# Mutations in a nanobody designed against an actinomycete riboflavin kinase

The nanobody covers a patch of riboflavin kinase that combines a tryptophan-bearing strand, an acidic loop, one face of a helix and the C-terminal tail.

Target sequence: MSVVIEGVVEHGDARGRLLGFPTANLRLPGGPEHDGVWAARVLVPELGTWPATVSVGTRPTYYAADAVRLAEAHLLDFDGDLYERTIRVELLHLLREQVACATSAELVELIRDDVTRTRAQLAPN

Starting nanobody: QVQLQESGGGLVQAGGSLRLSCAASGNISSIVGMGWYRQAPGKEREFVAAIRRSGSADYADSVKGRFTISRDNAKNTVYLQMNSLKPEDTAVYYCASGNLEYWGQGTQVTVSS

Folding the sequences together gives this model.
């Protein structure tokens, strides 16, 4: 019962990049049924399939009253620019709900824990 | 198309140190990250450490503060400096690409008490 999201990568949030967790962002149709933080796999054409931590949820937009639902994928151990590439995201294991963090330090620790759990879920054996 | 070769394993007493090397060859332009995994007899393979091309690194909790991963881009080689070794670190250590597509043959590390 895995969820697959495919689309063209849009610019990621500058905050993630500055904290060392850059994301490839995809717009999602539909409601909140897949909201949360996931261990996932991302197929990048020509570069293979990568383990990823993916956050699914809504973000406010500057010009619209309605929030936009995004999948924000952080590919583990990946360096590279995915902007405008088409990628395929497979959500595998729900790790937690999205939460608001008061500080950058709290957010970094939360994402580090997400990455640790993603590695454990996706390690080959 | 990509070959990974580990070296530097061996027998060492508890409290000792070893440095593992992983040399990458072949079509290495597709390799953007590298890491180390280990597998003890009867256990699942587990993550040890990973390093991006940029040099940023991540570690399993069990090795933080004792192991250091580094890379030499000119030599296409990644190193794992293992200090304060414990018998629990005994395992075959495997080098892997960041996308986990390519794996080395493994190098045995044995830590005696």

The strand carries the target's Trp50 and Pro51, the loop Asp77 and Asp79, the helix Arg119, and the tail Pro124. Numbering is sequential along each chain rather than by an antibody scheme. All structures and binding outcomes here are computer predictions, not measurements.

Each trial mutates the parent, the best design so far, and is compared with it. Mutations are discarded unless stated otherwise.

## Trial 1: Asp58→Gln

The binder's Asp58, in CDR2, forms a salt bridge with the target's Arg119. With Asp58→Gln, the predicted outcome is a decline in binding. The variant has no reliable docked structure. Glutamine is both neutral and longer, and its amide may be poorly placed for the polar groups nearby.

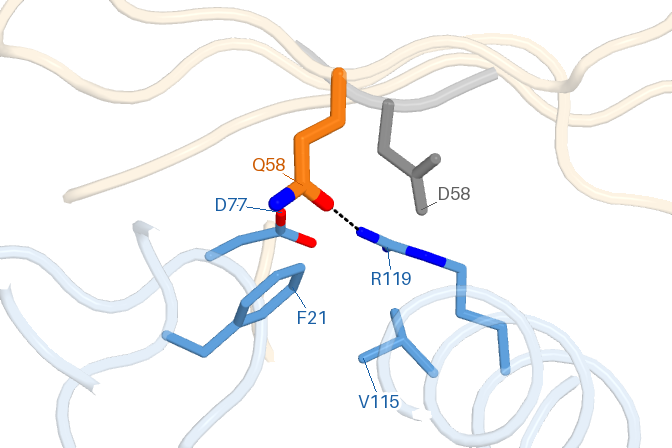
Asp58→Gln near the target's Asp77 and Arg119, with the old side chain gray, the new one orange and target residues blue. Here and below, any dashes link polar atoms that lie close in one sampled model; only those that persist from model to model count as bonds in the text.

## Trial 2: Ser54→Phe

The backbone of the binder's Ser54, in CDR2, hydrogen-bonds to the target's Asp79. If the binder undergoes Ser54→Phe, the complex is expected to form far less readily. Its arrangement becomes uncertain, perhaps because a nonpolar ring is a poor neighbor for a carboxylate that needs water or hydrogen-bond donors.

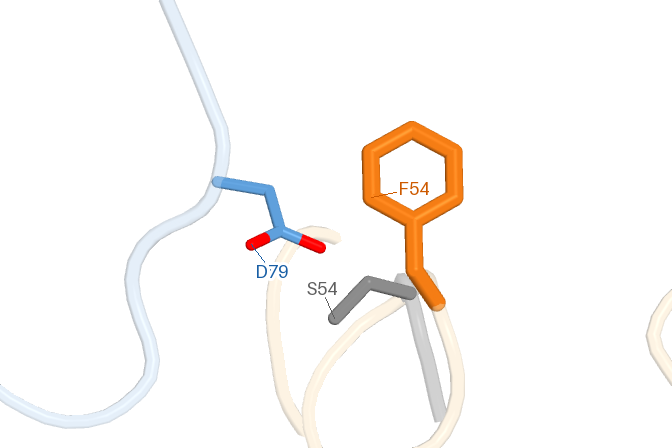
Ser54→Phe, laid onto the parent's pose, beside the target's Asp79.

## Trial 3: Arg52→Pro and Leu100→Gln

The binder's Arg52 (CDR2) lies against the target's Asp77 and Asp79, while its Leu100 (CDR3) grazes the target's Leu122. Relative to the parent, predicted binding deteriorates with Arg52→Pro and Leu100→Gln. No dependable pose emerges. Proline removes a positive charge beside the acidic loop and glutamine makes a hydrophobic position polar; either could be responsible.

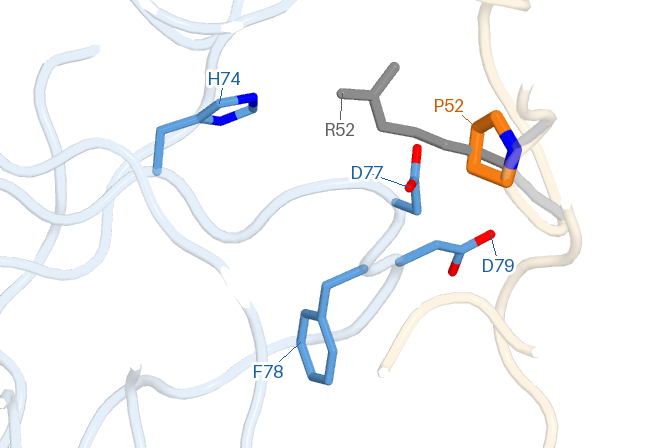
Arg52→Pro near the target's His74, Asp77 and Asp79.

## Trial 4: Gly33→Arg and Asp58→Arg

The binder's Gly33 (CDR1) lightly touches the target's Asp77, and its Asp58 pairs with the target's Arg119. Upon Gly33→Arg and Asp58→Arg, the modelled complex forms far less readily. The binder's placement is unresolved. Arginine could crowd the loop at position 33 or repel Arg119 at position 58, and the effects cannot be separated.

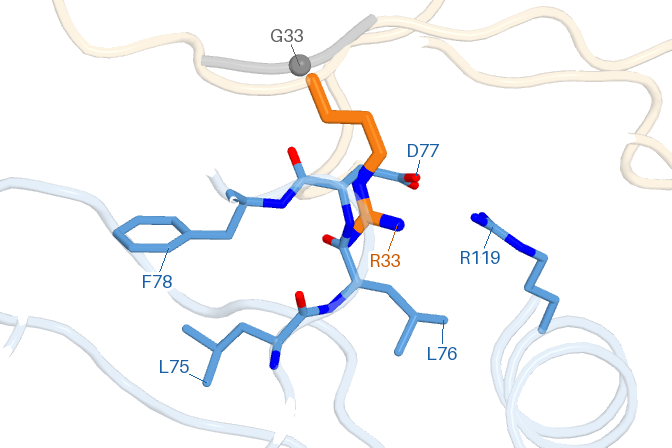
Gly33→Arg, laid onto the parent's pose, near the target's Leu76, Asp77 and Phe78.

## Trial 5: Asp58→Leu

This mutation replaces the binder's carboxylate facing the target's Arg119 with a hydrocarbon of similar shape. Asp58→Leu is expected to weaken binding greatly. No trustworthy complex results. Leucine offers neither charge nor hydrogen bonds, which probably leaves the target's nearby charged groups unsatisfied.

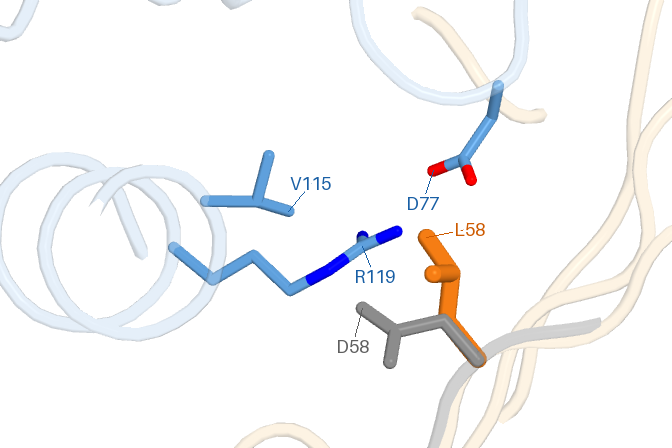
Asp58→Leu, laid onto the parent's pose, near the target's Asp77, Val115 and Arg119.

## Trial 6: Asp58→Asn

The binder's Asp58, partner of the target's Arg119, is changed to its amide. The predicted outcome for binding is essentially no change, and the parent stays. Asn58 trades the salt bridge for a hydrogen bond to the target's Asp77, and the binder's Leu100 settles against the target's Pro51. A short polar side chain thus seems to matter more here than the charge itself.

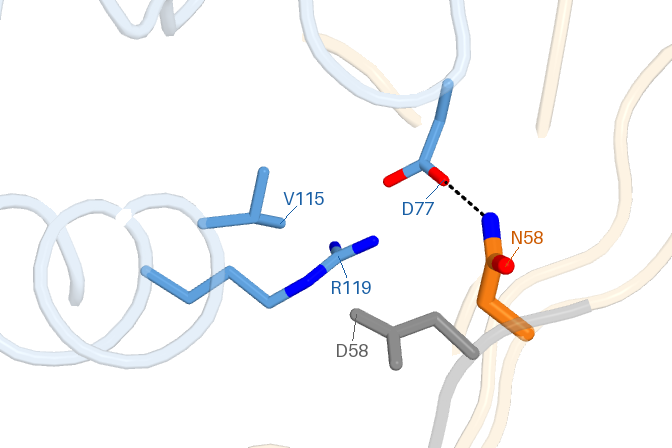
Asp58→Asn near the target's Asp77 and Arg119.

## Trial 7: Arg53→Ala and Asp58→Gly

In CDR2, the binder's Arg53 hydrogen-bonds through its backbone to the target's Asp79, and its Asp58 bridges to the target's Arg119. If the binder undergoes Arg53→Ala and Asp58→Gly, the complex is predicted to form less readily. The docking is uncertain. Losing the polar group at position 58 is a plausible cause, but so is losing a positive charge near the acidic loop.

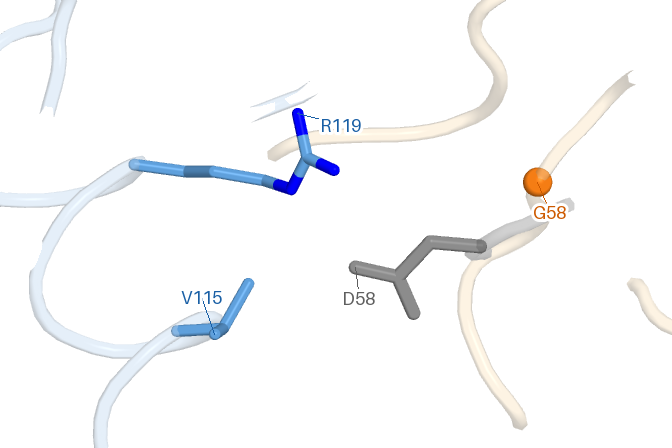
Asp58→Gly near the target's Val115 and Arg119.

## Trial 8: Val32→Tyr

The binder's Val32, in CDR1, rests against the target's Trp50. With Val32→Tyr, predicted binding improves greatly relative to the parent, and this variant becomes the new parent.

Tyr32 keeps the contact with Trp50. The neighboring Ile31 now meets the target's Trp50 and Asp79 and forms a backbone-to-backbone hydrogen bond with the latter, while the binder's Ser54 loses its bond to Asp79. The broad aromatic ring probably covers the tryptophan better than valine does and helps seat CDR1.

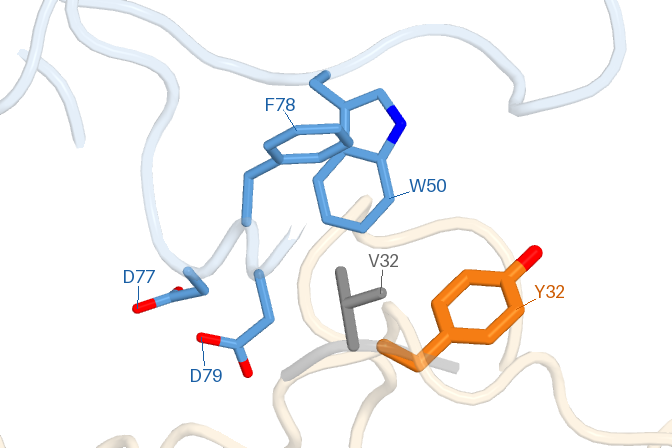
Val32→Tyr near the target's Trp50, Phe78 and Asp79.

## Trial 9: Asn99→Lys

The binder's Asn99, in CDR3, also lies against the target's Trp50. Upon Asn99→Lys, the modelled complex forms far less readily. It has no well-defined pose, suggesting that a long, charged side chain fits this spot less well than a compact amide.

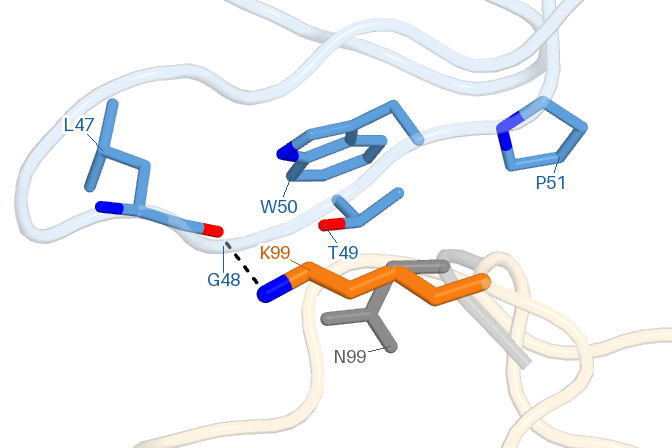
Asn99→Lys near the target's Thr49, Trp50 and Pro51.

## Trial 10: Arg52→Tyr

In the current parent, the binder's Arg52 leans on the target's Asp79. Arg52→Tyr is expected to weaken binding sharply. The variant cannot be placed reliably. A flexible, positive side chain probably suits the acidic loop better than a rigid, neutral ring, which is also consistent with the earlier proline variant.

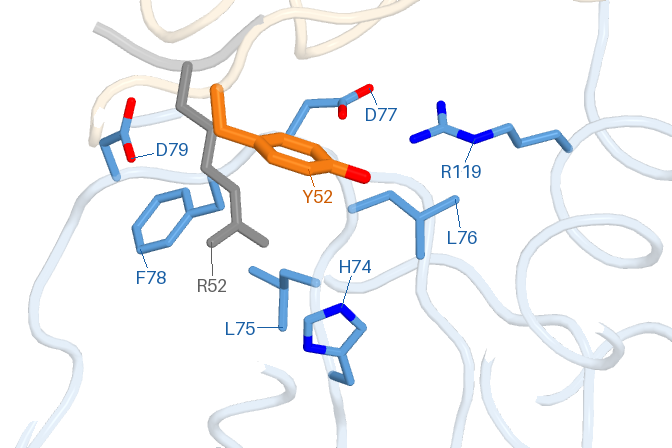
Arg52→Tyr, laid onto the parent's pose, near the target's His74, Asp77 and Asp79.

## Trial 11: Ala50→Tyr

The binder's Ala50, in CDR2, makes glancing contact with the target's Asp77 and Arg119. With Ala50→Tyr, the predicted outcome is a steep decline in binding. No convincing docked structure is obtained. The space beside these charged residues may be too tight for much more than a methyl group.

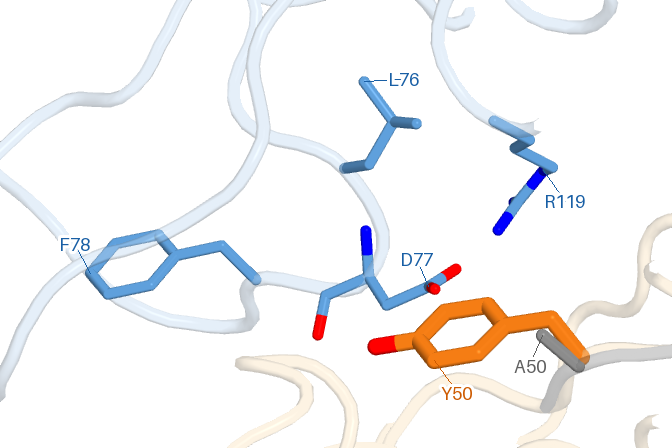
Ala50→Tyr, laid onto the parent's pose, near the target's Asp77 and Arg119.

## Trial 12: Ile31→Phe

The binder's Ile31 (CDR1) contacts the target's Leu47, Trp50, Phe78 and Asp79, with a backbone hydrogen bond to Asp79. If the binder undergoes Ile31→Phe, the complex is expected to form about as readily, so the parent stays.

Phe31 has no stable contact with the target. However, the binder's Ser54 regains its backbone bond to Asp79, and its framework Lys64 no longer sits near the target's like-charged Arg112. These shifts may offset the loss, and the Ile31 contacts appear dispensable.

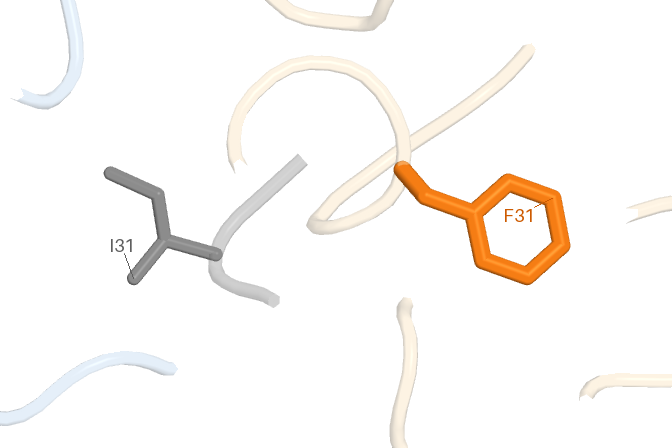
Ile31→Phe, with the parent laid onto the new pose and no target residue close enough to be drawn.

## Trial 13: Ala50→Leu

The binder's Ala50, just within reach of the target's Asp77 and Arg119, receives a branched side chain. Relative to the parent, predicted binding deteriorates severely with Ala50→Leu.

Leu50 presses against Asp77. The binder's Asn99, Leu100 and Trp103 gain contacts with the target's Thr49 backbone, Leu122 and Ala123, respectively, while its Ile31 loses Leu47, Trp50 and the bond to Asp79. As with tyrosine, the likely problem is bulk, which here may shift the binder and shield a carboxylate from water.

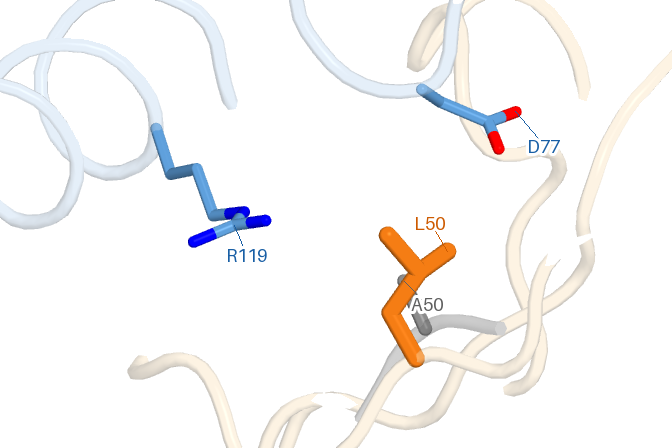
Ala50→Leu near the target's Asp77 and Arg119.

## Trial 14: Asn99→Ile

The binder's Asn99, a polar neighbor of the target's Trp50, is made hydrophobic. Upon Asn99→Ile, the modelled complex forms far less readily. Its geometry is unresolved. Together with the lysine result, this suggests that asparagine's compact polar shape or its backbone preferences suit CDR3, although the contacts do not show which.

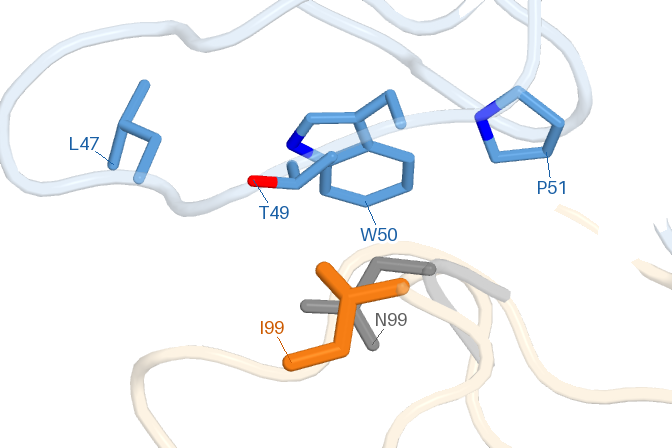
Asn99→Ile near the target's Leu47, Trp50 and Pro51.

## Trial 15: Ser54→Asp

In the current parent, the binder's Ser54 only brushes the target's Asp79. Ser54→Asp is expected to weaken binding.

Asp54 makes a backbone hydrogen bond to Asp79 but brings its own negative charge close, and repulsion probably outweighs the bond. CDR1 also rearranges: Tyr32 gains the target's Leu47, Phe78 and Gly80, while Ile31 gives up Leu47, Trp50 and its bond to Asp79.

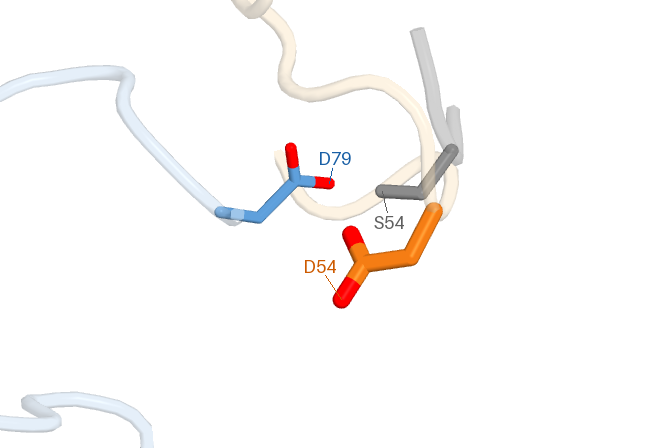
Ser54→Asp beside the target's Asp79.

## Trial 16: Gly98→Leu

The binder's Gly98, in CDR3, skims the target's Trp50, Pro51, Leu76 and Asp77. With Gly98→Leu, the predicted outcome is a large decline in binding. No reliable pose remains. Where the strand and loop both come this close, there may be no room for a sizeable side chain.

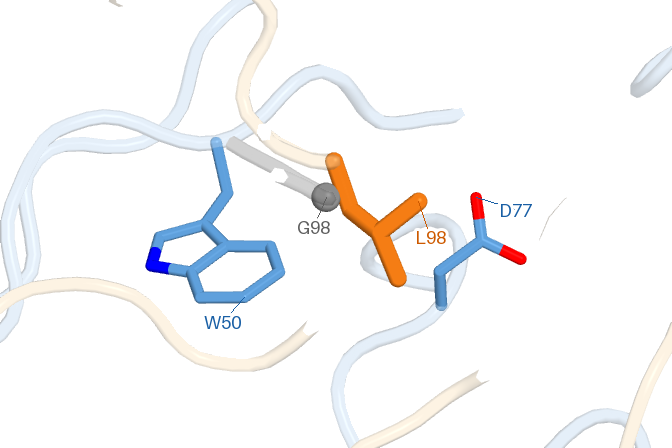
Gly98→Leu near the target's Trp50 and Asp77.

## Trial 17: Leu100→Ile

The binder's Leu100, in CDR3, sits loosely by the target's Pro51, Leu122 and Pro124. If the binder undergoes Leu100→Ile, the complex is predicted to form more readily, and the mutation joins Tyr32 in the parent.

Ile100 fits against Pro51, probably because branching nearer the backbone suits the proline ring. The binder's Tyr32 gains the target's Leu47, Phe78 and Gly80 as its Ile31 releases Leu47, Trp50 and the bond to Asp79. The same shift accompanies the decline in trial 15, so it cannot alone explain the gain.

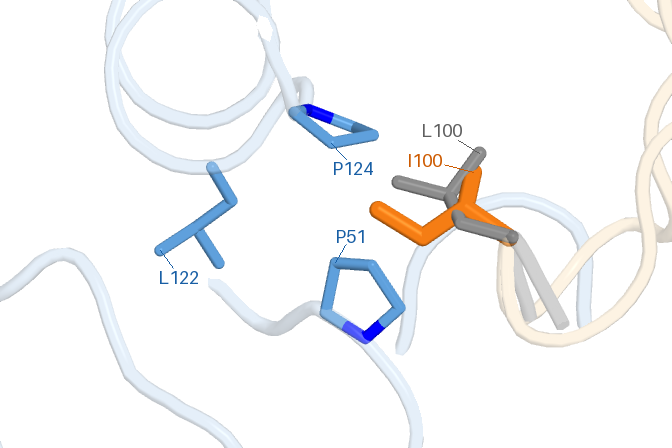
Leu100→Ile near the target's Pro51, Leu122 and Pro124.

## Trial 18: Ser30→Gly and Ser54→Arg

The binder's Ser30 (CDR1) grazes the target's Glu46, Leu47 and Trp50, and its Ser54 now hydrogen-bonds to the target's Asp79 through both backbone and side chain. Relative to the parent, predicted binding improves with Ser30→Gly and Ser54→Arg, and both are carried forward.

Gly30 stays in light contact with Leu47 and Trp50. Arg54 keeps the backbone bond, lies along Asp79 and bonds to that residue's backbone, while the binder's Arg53 gains a backbone bond to Asp79. A positive hydrogen-bond donor plausibly suits this site better than phenylalanine or aspartate, but neither mutation is tested alone, so the credit cannot be assigned.

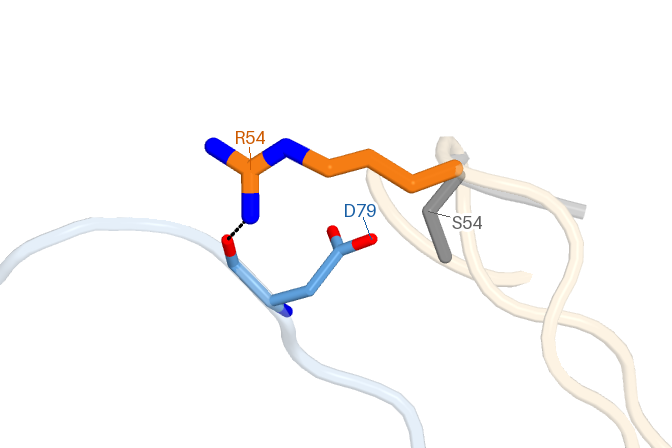
Ser54→Arg beside the target's Asp79.

## Trial 19: Gly98→Met

The binder's Gly98, close to the target's Trp50, Pro51, Leu76 and Asp77, receives a flexible, unbranched side chain. Upon Gly98→Met, the modelled complex forms far less readily. The binder's position is again uncertain. Since leucine fares similarly, the site probably lacks space or needs glycine's backbone freedom.

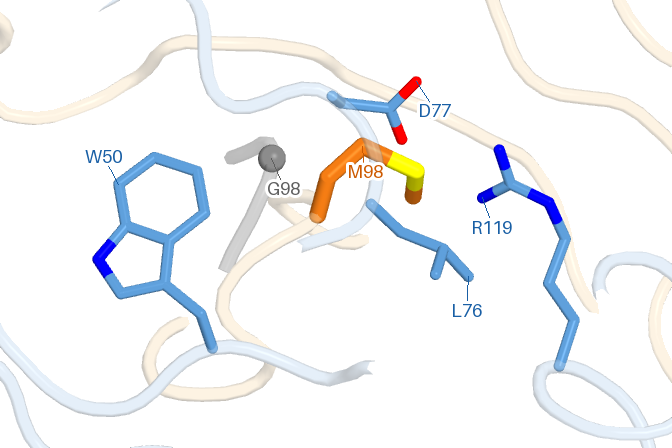
Gly98→Met near the target's Trp50, Leu76 and Asp77.

## The final design and what the target favors

The best design, from trial 18, carries Ser30→Gly, Val32→Tyr, Ser54→Arg and Leu100→Ile. It is predicted to bind far better than the starting nanobody, with a confidently modelled interface.

Final nanobody: QVQLQESGGGLVQAGGSLRLSCAASGNISGIYGMGWYRQAPGKEREFVAAIRRRGSADYADSVKGRFTISRDNAKNTVYLQMNSLKPEDTAVYYCASGNIEYWGQGTQVTVSS

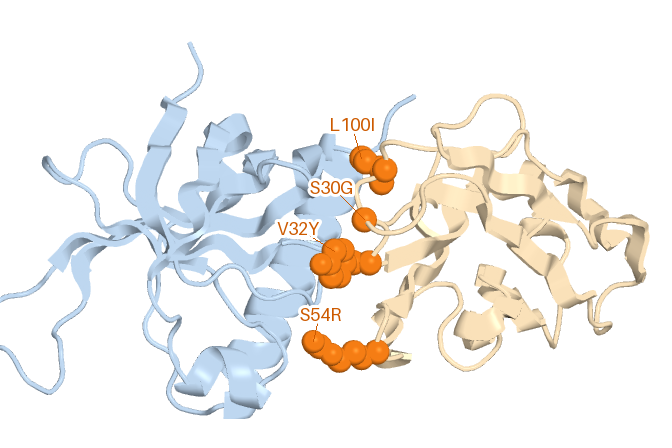
The final complex, with the target pale blue, the binder pale orange and side chains that differ from the start as orange spheres.

On the target's strand, the predictions favor shape-matched packing. The binder's Tyr32, the largest gain, covers the target's Trp50 and reaches Leu47, Phe78 and Gly80. Compact Asn99 flanks Trp50, and branched Ile100 meets the target's Pro51.

At the acidic loop, they favor positive side chains and backbone hydrogen bonds. The binder's Arg52, Arg53 and Arg54 gather around the target's Asp79, and its Gly33 bonds backbone to backbone with the target's Asp77. Facing the helix, binder position 58 prefers a short polar residue, with aspartate and asparagine about equal. The framework's Phe47 and Trp103 rest on the target's Arg119 and Pro124, respectively, though neither is tested.

The predictions disfavor bulk at the binder's Ala50 and Gly98, tyrosine at 52, phenylalanine or aspartate at 54, glutamine or leucine at 58, and lysine or isoleucine at 99.